The target is the FeS assembly SUF system protein from a Lentisphaeria bacterium.

Target sequence: MITKKQEAVEVEEEIVLTKEGLYDVIRPVIDPDIGISIVDLGLIYDILIEDSGMIEVEMTMTTPACPYGPQLVGEVEYMLRQTKGVTDVHVEIVWDPPWSIDKMDEATRLNLGLDL

Starting nanobody, numbered sequentially along the chain: QVQLVETGGGSVQAGDSLTLSCAASERLSSFLVMGWYRQVPGKEREPVAALLVAFDITNYADSVEGRFTISRDNAKNTMYLRMSSLKPEDTAVYYCAAVSRRDPLFEIRYWGQGTQVTVSS

Every structure and binding effect here is a computed prediction, not a measurement.

Problem: The first step makes the substitution V33M in the binder's CDR1, where Val33 rests against target Leu112 and Leu114. What happens to predicted binding strength?

Solution: Predicted binding weakens, and the starting design remains the incumbent, the best so far. The variant cannot be placed reliably on the target. Methionine is also hydrophobic, so the likely trouble is its length in a space suited to compact valine.

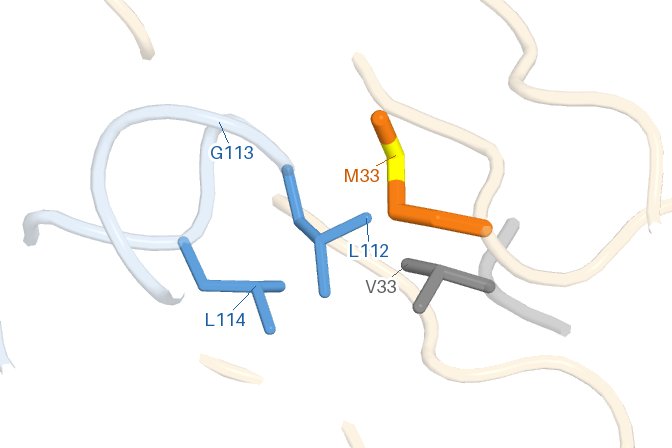
V33M, with the old side chain in gray, the new one in orange, and target Leu112, Gly113 and Leu114 in blue. Only one of the repeated predictions is pictured each time, with dashes for its possible hydrogen bonds; the text follows the consensus of the predictions, so the two can differ.

Problem: V99M changes a CDR3 valine that contacts target Leu112. How is this variant expected to bind compared with the incumbent?

Solution: It is expected to bind more weakly and is dropped. Its position on the target is uncertain. A flexible, unbranched side chain may meet this leucine less snugly than one that branches near the backbone.

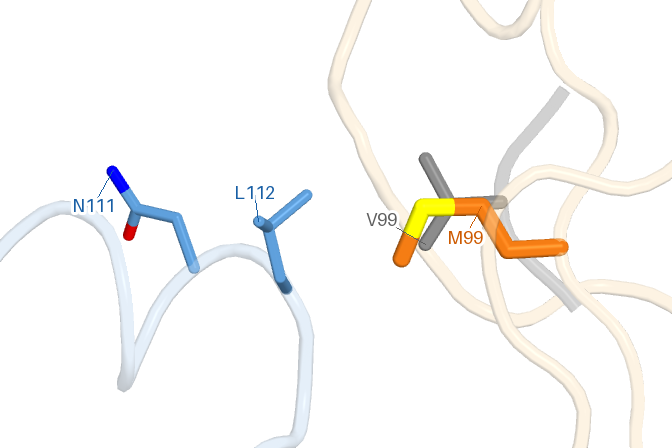
V99M beside target Asn111 and Leu112.

Problem: R109E replaces a CDR3 arginine that only grazes target Asn111, Leu112 and Gly113. The claim is that predicted binding improves. Agree or disagree?

Solution: Disagree; it is predicted to bind worse, and the arginine stays. No dependable binding geometry emerges. Charge reversal may be responsible, though such light contacts explain little.

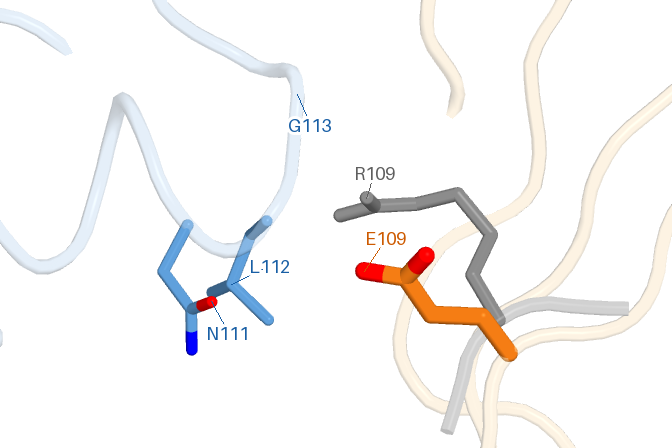
R109E, overlaid on the earlier design's pose, with target Asn111, Leu112 and Gly113.

Problem: This step pairs I57V with R101W. Ile57 in CDR2 lies against target Trp99 and Ile101, while Arg101 in CDR3 hydrogen bonds to the backbone of target Asp33. What is the impact on modelled binding strength?

Solution: Modelled strength decreases, so neither substitution is kept. The complex is too uncertain to show new contacts. Valine's shorter reach or tryptophan's bulk could be the cause.

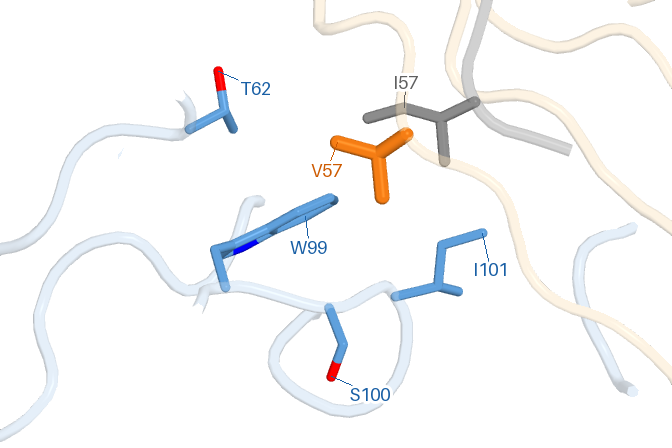
I57V near target Thr62, Trp99, Ser100 and Ile101.

Problem: I57H and R101Y replace the same isoleucine, beside target Trp99 and Ile101, and the same arginine, bonded to target Asp33. How does this pair compare with the incumbent?

Solution: It is predicted to bind more weakly and is set aside, again without a trustworthy pose. Both pairs remove binder Ile57 and put an aromatic ring at binder position 101, so either feature might be the liability.

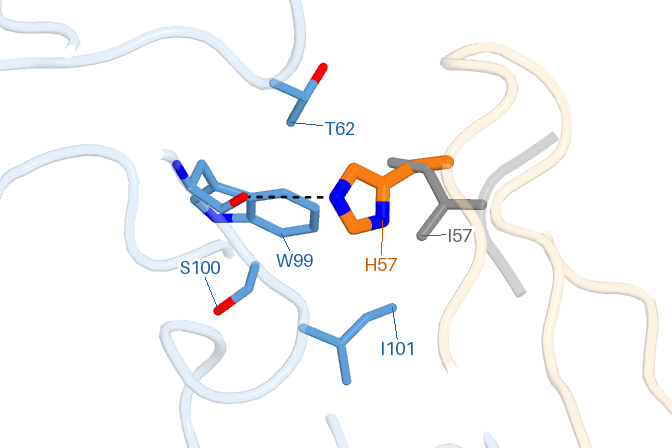
I57H near target Thr62, Trp99, Ser100 and Ile101.

Problem: Consider L32V, N59Y and S100P together. Leu32 in CDR1 contacts target Ile34 and Leu112. Asn59 in CDR2 touches target Ile101 and Leu116 and hydrogen bonds to the backbone of target Leu114. Ser100 in CDR3 has no consistent partner. Would you agree that this makes a better predicted binder?

Solution: Agree, it is predicted to bind better and becomes the incumbent. Binder Val32 meets target Ile36 and Leu112, and binder Tyr59 lies against target Leu114 and Leu116. The proline makes no lasting contact, and binder Ile57 loses touch with target Trp99. Covering leucines with a ring may repay the lost hydrogen bond, and proline may stiffen the loop, but no substitution can be credited alone.

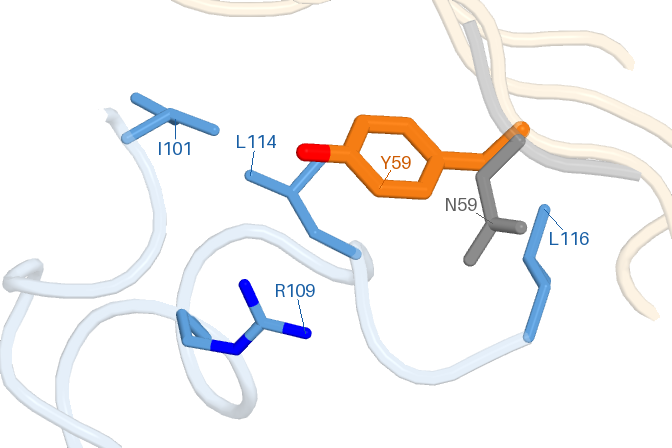
N59Y, with the old binder overlaid on the new pose, near target Ile101, Arg109, Leu114 and Leu116.

Problem: L52K and Y59H both alter CDR2. Leu52 now sits against target Ile101 and Leu114, and Tyr59 against target Leu114 and Leu116. How does predicted binding strength respond?

Solution: Predicted strength falls sharply, and the incumbent stands. No reliable arrangement is found. Burying lysine's charge among hydrophobic side chains is probably costly, and the smaller, more polar histidine may add to the loss.

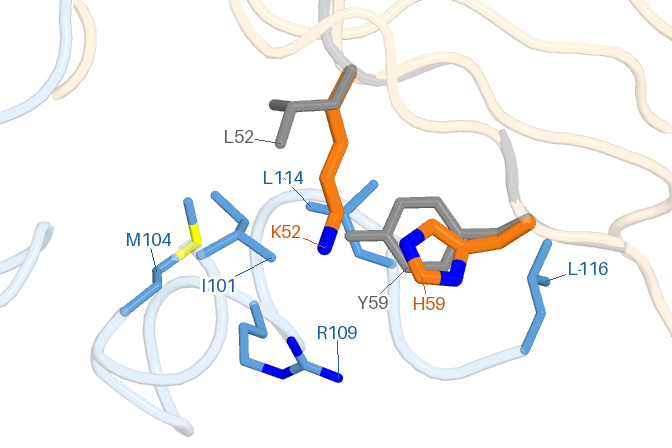
Y59H and L52K, overlaid on the earlier pose, with target Ile101, Met104, Arg109, Leu114 and Leu116.

Problem: This step combines V33T, A54S and R101K. Binder Val33 contacts target Leu112 and Leu114, Ala54 in CDR2 touches target Ile34, and binder Arg101 bonds to the backbone of target Pro32 and Asp33. How should the variant bind relative to the incumbent?

Solution: It is predicted to bind about as well and is not adopted. Threonine keeps both leucine contacts and hydrogen bonds to the backbone of target Leu112. Serine touches target Asp33, lysine keeps the backbone bond to that residue, and binder Tyr59 loses target Leu116. These conservative swaps may each matter little, or their effects may cancel.

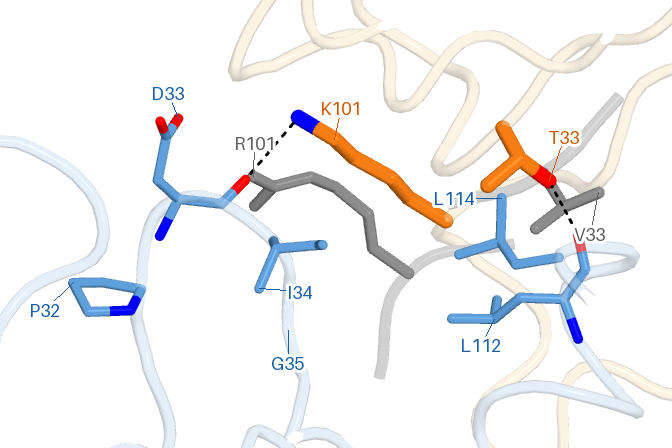
R101K and V33T with target Pro32 through Gly35, Leu112 and Leu114.

Problem: Take V32R, Y59F and R101Q. The valine meets target Ile36 and Leu112, the tyrosine covers target Leu114 and Leu116, and the arginine bonds to target Pro32 and Asp33. The claim is that the trio improves predicted binding. Agree or disagree?

Solution: Disagree; predicted binding is far worse, and all three are discarded. The binder has no well-defined placement. A charged arginine between the target's isoleucine and leucine is a plausible culprit, although the other changes may contribute.

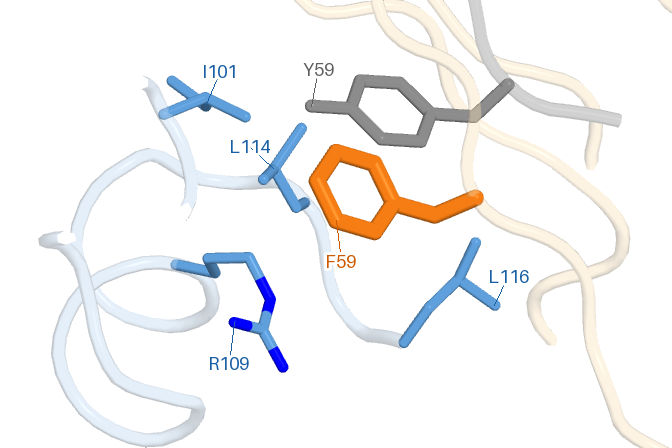
Y59F near target Ile101, Arg109, Leu114 and Leu116.

Problem: A50S adds a hydroxyl to a CDR2 alanine that brushes target Gly113, Leu114 and Leu116. What does it do to computed binding strength?

Solution: Computed strength is essentially unaffected, so alanine stays. The serine hydrogen bonds to the backbone of target Gly113. That bond may only repay the cost of taking the hydroxyl out of water.

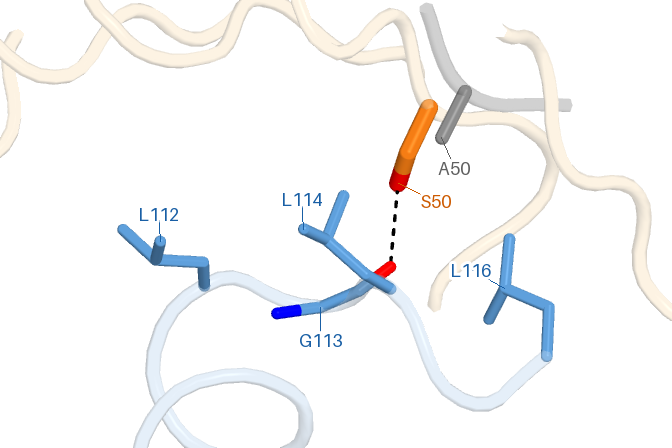
A50S beside target Leu112, Gly113, Leu114 and Leu116.

Problem: R101T and R102I replace neighboring CDR3 arginines. The first bonds to the backbone of target Pro32 and Asp33, and the second skims target Ile30 and Gly35. How does the variant compare with the incumbent?

Solution: It is expected to bind more weakly and is dropped. Its pose is unresolved, so contacts offer no explanation. Losing two positive charges or changing the loop's preferred shape could matter.

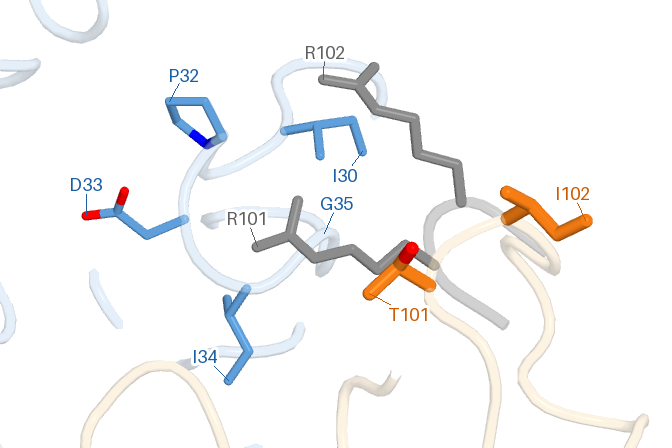
R101T and R102I with target Ile30 and Pro32 through Gly35.

Problem: V33E changes the CDR1 valine resting on target Leu112 and Leu114. Would you agree that the variant is a better predicted binder?

Solution: Disagree; it is predicted to bind far worse, and valine is retained. No convincing complex forms. Glutamate is longer and charged, and leucine side chains cannot stabilize a carboxylate, which may explain a larger loss than with methionine.

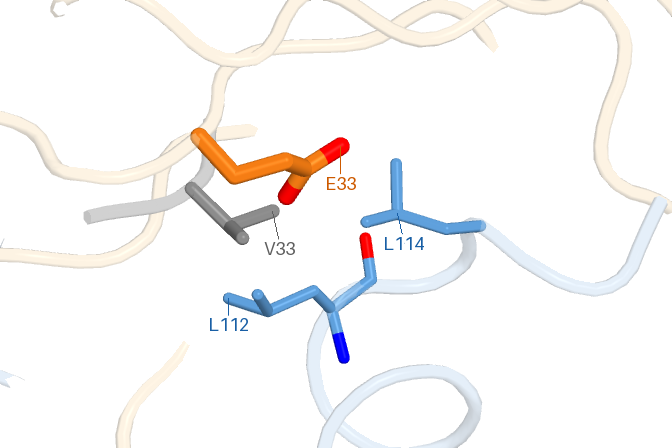
V33E beside target Leu112 and Leu114.

Problem: This step makes F55L and R101G. Phe55 in CDR2 contacts target Ile34, Leu41, Thr62, Trp99 and Ile101, while binder Arg101 bonds to the backbone of target Pro32 and Asp33. What is the impact on predicted binding strength?

Solution: Predicted strength increases greatly, making this the new incumbent. Binder Leu55 keeps only target Ile34 and Trp99, and the glycine has no stable contact, so the contacts do not explain the gain. Leucine might fit with less strain, or glycine might let CDR3 relax, but their effects cannot be separated.

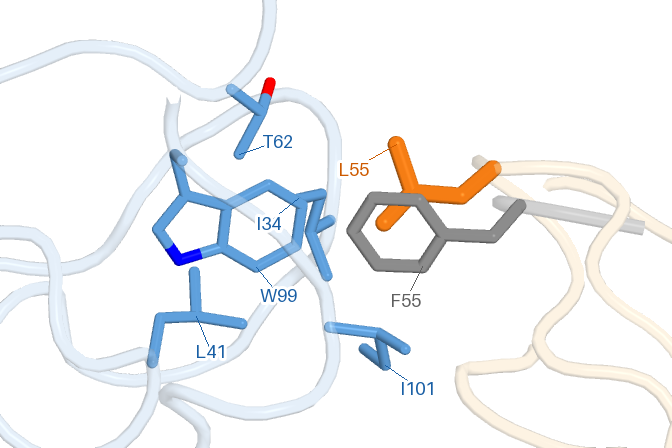
F55L among target Ile34, Leu41, Thr62, Trp99 and Ile101.

Problem: V33F and L55K replace the valine against target Leu112 and Leu114 and the leucine against target Ile34 and Trp99. How is this variant expected to bind compared with the incumbent?

Solution: It is expected to bind much more weakly and is rejected. The binder adopts a different pose, with its Phe33 on target Ile34 and its Lys55 in a salt bridge with target Asp105. Added bulk, added charge or both probably disrupt the original hydrophobic fit, and the salt bridge does not make up for it.

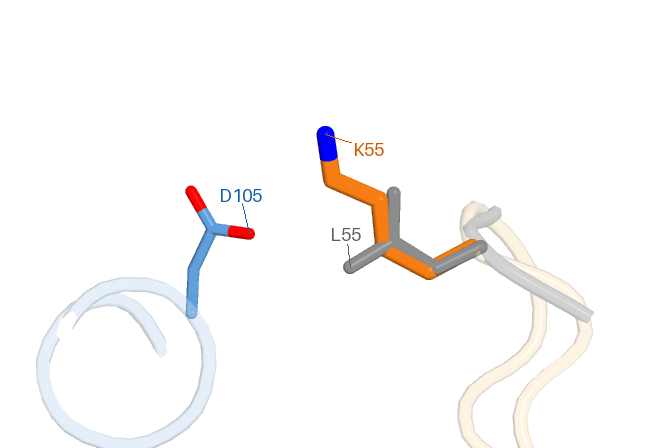
L55K and target Asp105, with the old binder overlaid on the new pose.

Problem: V99I adds one carbon to the CDR3 valine touching target Leu112. The claim is that it beats the incumbent in predicted binding. Agree or disagree?

Solution: Agree, it is predicted to bind better and is carried forward. Isoleucine keeps the contact with target Leu112, and binder Leu52 gains one with target Leu114. Unlike methionine, isoleucine preserves valine's branching while adding volume, so it probably fills the space more closely.

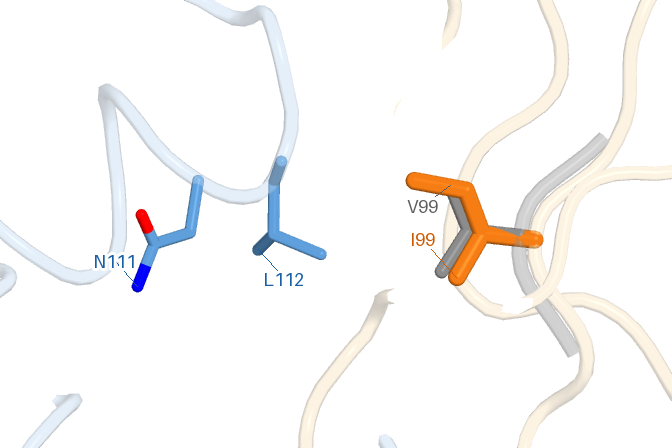
V99I beside target Asn111 and Leu112.

Problem: L52S and Y59F change the CDR2 leucine against target Ile101 and Leu114 and the tyrosine against target Leu114 and Leu116. What happens to modelled binding strength?

Solution: Modelled strength drops steeply, and the incumbent holds. The variant cannot be positioned with confidence. Serine likely leaves a hydrophobic patch uncovered, but both variants containing Y59F fare badly, so the tyrosine's hydroxyl may matter too.

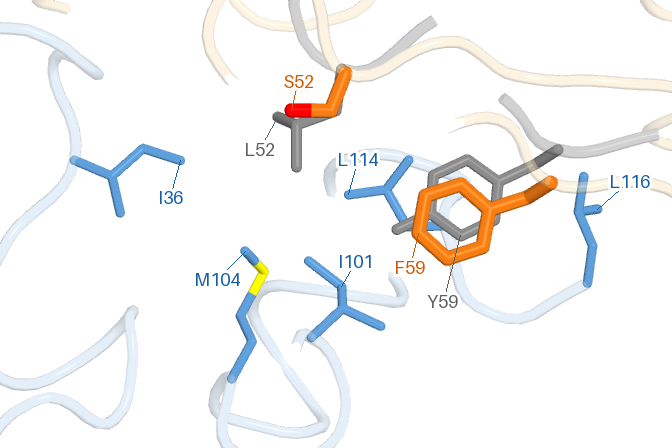
Y59F and L52S with target Ile36, Ile101, Met104, Leu114 and Leu116.

Problem: A50S is now paired with R109Y. Binder Ala50 lightly touches target Gly113, Leu114 and Leu116, and binder Arg109 hydrogen bonds to the backbone of target Asn111. How does the pair compare with the incumbent?

Solution: It is predicted to bind more weakly and is not kept. Serine again bonds to the backbone of target Gly113, while tyrosine loses arginine's bond and merely brushes target Leu112. Since A50S alone is neutral in an earlier incumbent, R109Y is the likelier cause.

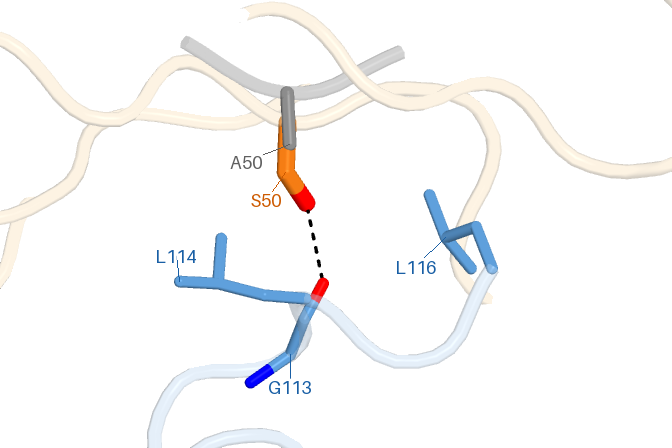
A50S beside target Gly113, Leu114 and Leu116.

Problem: G101K and E107R change two CDR3 residues that have no persistent contact with the target. Would you agree that they make a better predicted binder?

Solution: Agree, predicted binding improves, and both are kept. Binder Lys101 hydrogen bonds to the backbone of target Asp33 and leans on target Gly35, while binder Arg107 finds no regular partner. The lysine's contacts may help, as may a more positive loop facing an acidic target, but neither substitution is tested alone.

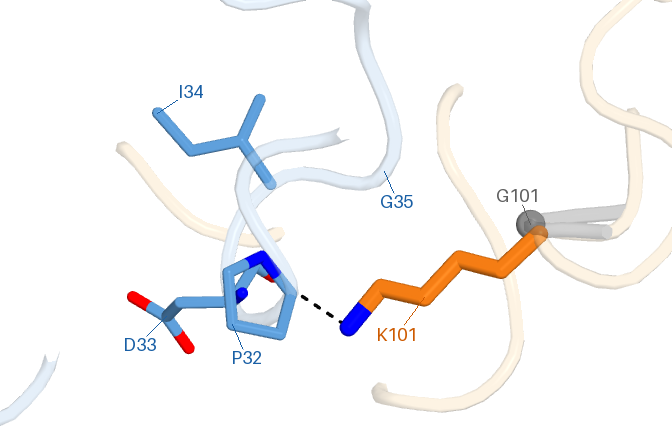
G101K beside target Pro32, Asp33, Ile34 and Gly35.

This incumbent is the best design overall. It differs from the start by L32V, F55L, N59Y, V99I, S100P, R101K and E107R, and is predicted to bind far better, with a confidently modelled interface.

Final sequence: QVQLVETGGGSVQAGDSLTLSCAASERLSSFVVMGWYRQVPGKEREPVAALLVALDITYYADSVEGRFTISRDNAKNTMYLRMSSLKPEDTAVYYCAAIPKRDPLFRIRYWGQGTQVTVSS

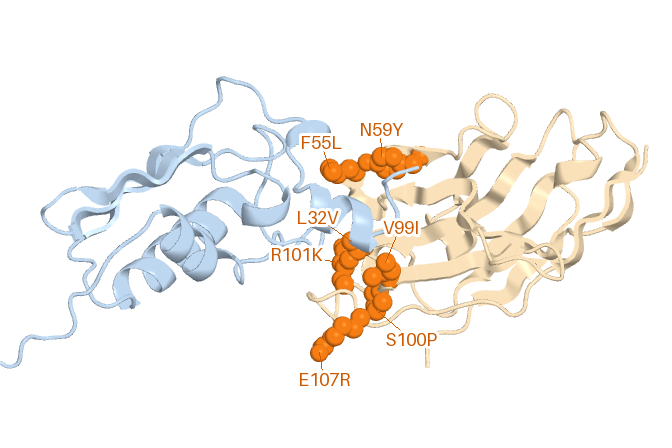
The final complex, with the target in pale blue, the binder in pale orange, and side chains that differ from the start as orange spheres.

The predictions favor a binder that covers the target's hydrophobic residues with closely sized side chains. Around target Ile36, Leu112 and Leu114, that job falls to binder Val32, Val33, Ile99 and Phe106. The clearest evidence comes from single substitutions: binder position 33 prefers compact valine to methionine or glutamate, and position 99 prefers a branched side chain, especially isoleucine.

In CDR2, the favored design sets Leu52 and Ile57 against target Ile101, Ala54 and Leu55 against target Ile34, and Tyr59 across target Leu114 and Leu116, with framework Pro47 also touching that last leucine. These CDR2 preferences are less certain because they come from combined substitutions.

CDR3 supplies the polar contacts, with Lys101 reaching the backbone of target Asp33 and Arg109 bonding to target Asn111. Both variants that replace this arginine fare worse, whereas binder position 101 also accommodates glycine.

The predictions argue against charges at binder positions 32, 33, 52 and 55, extra bulk at 33, methionine at 99, and possibly aromatic rings at 101. They favor a close hydrophobic fit first, and an added hydrogen bond or salt bridge is no guarantee of improvement.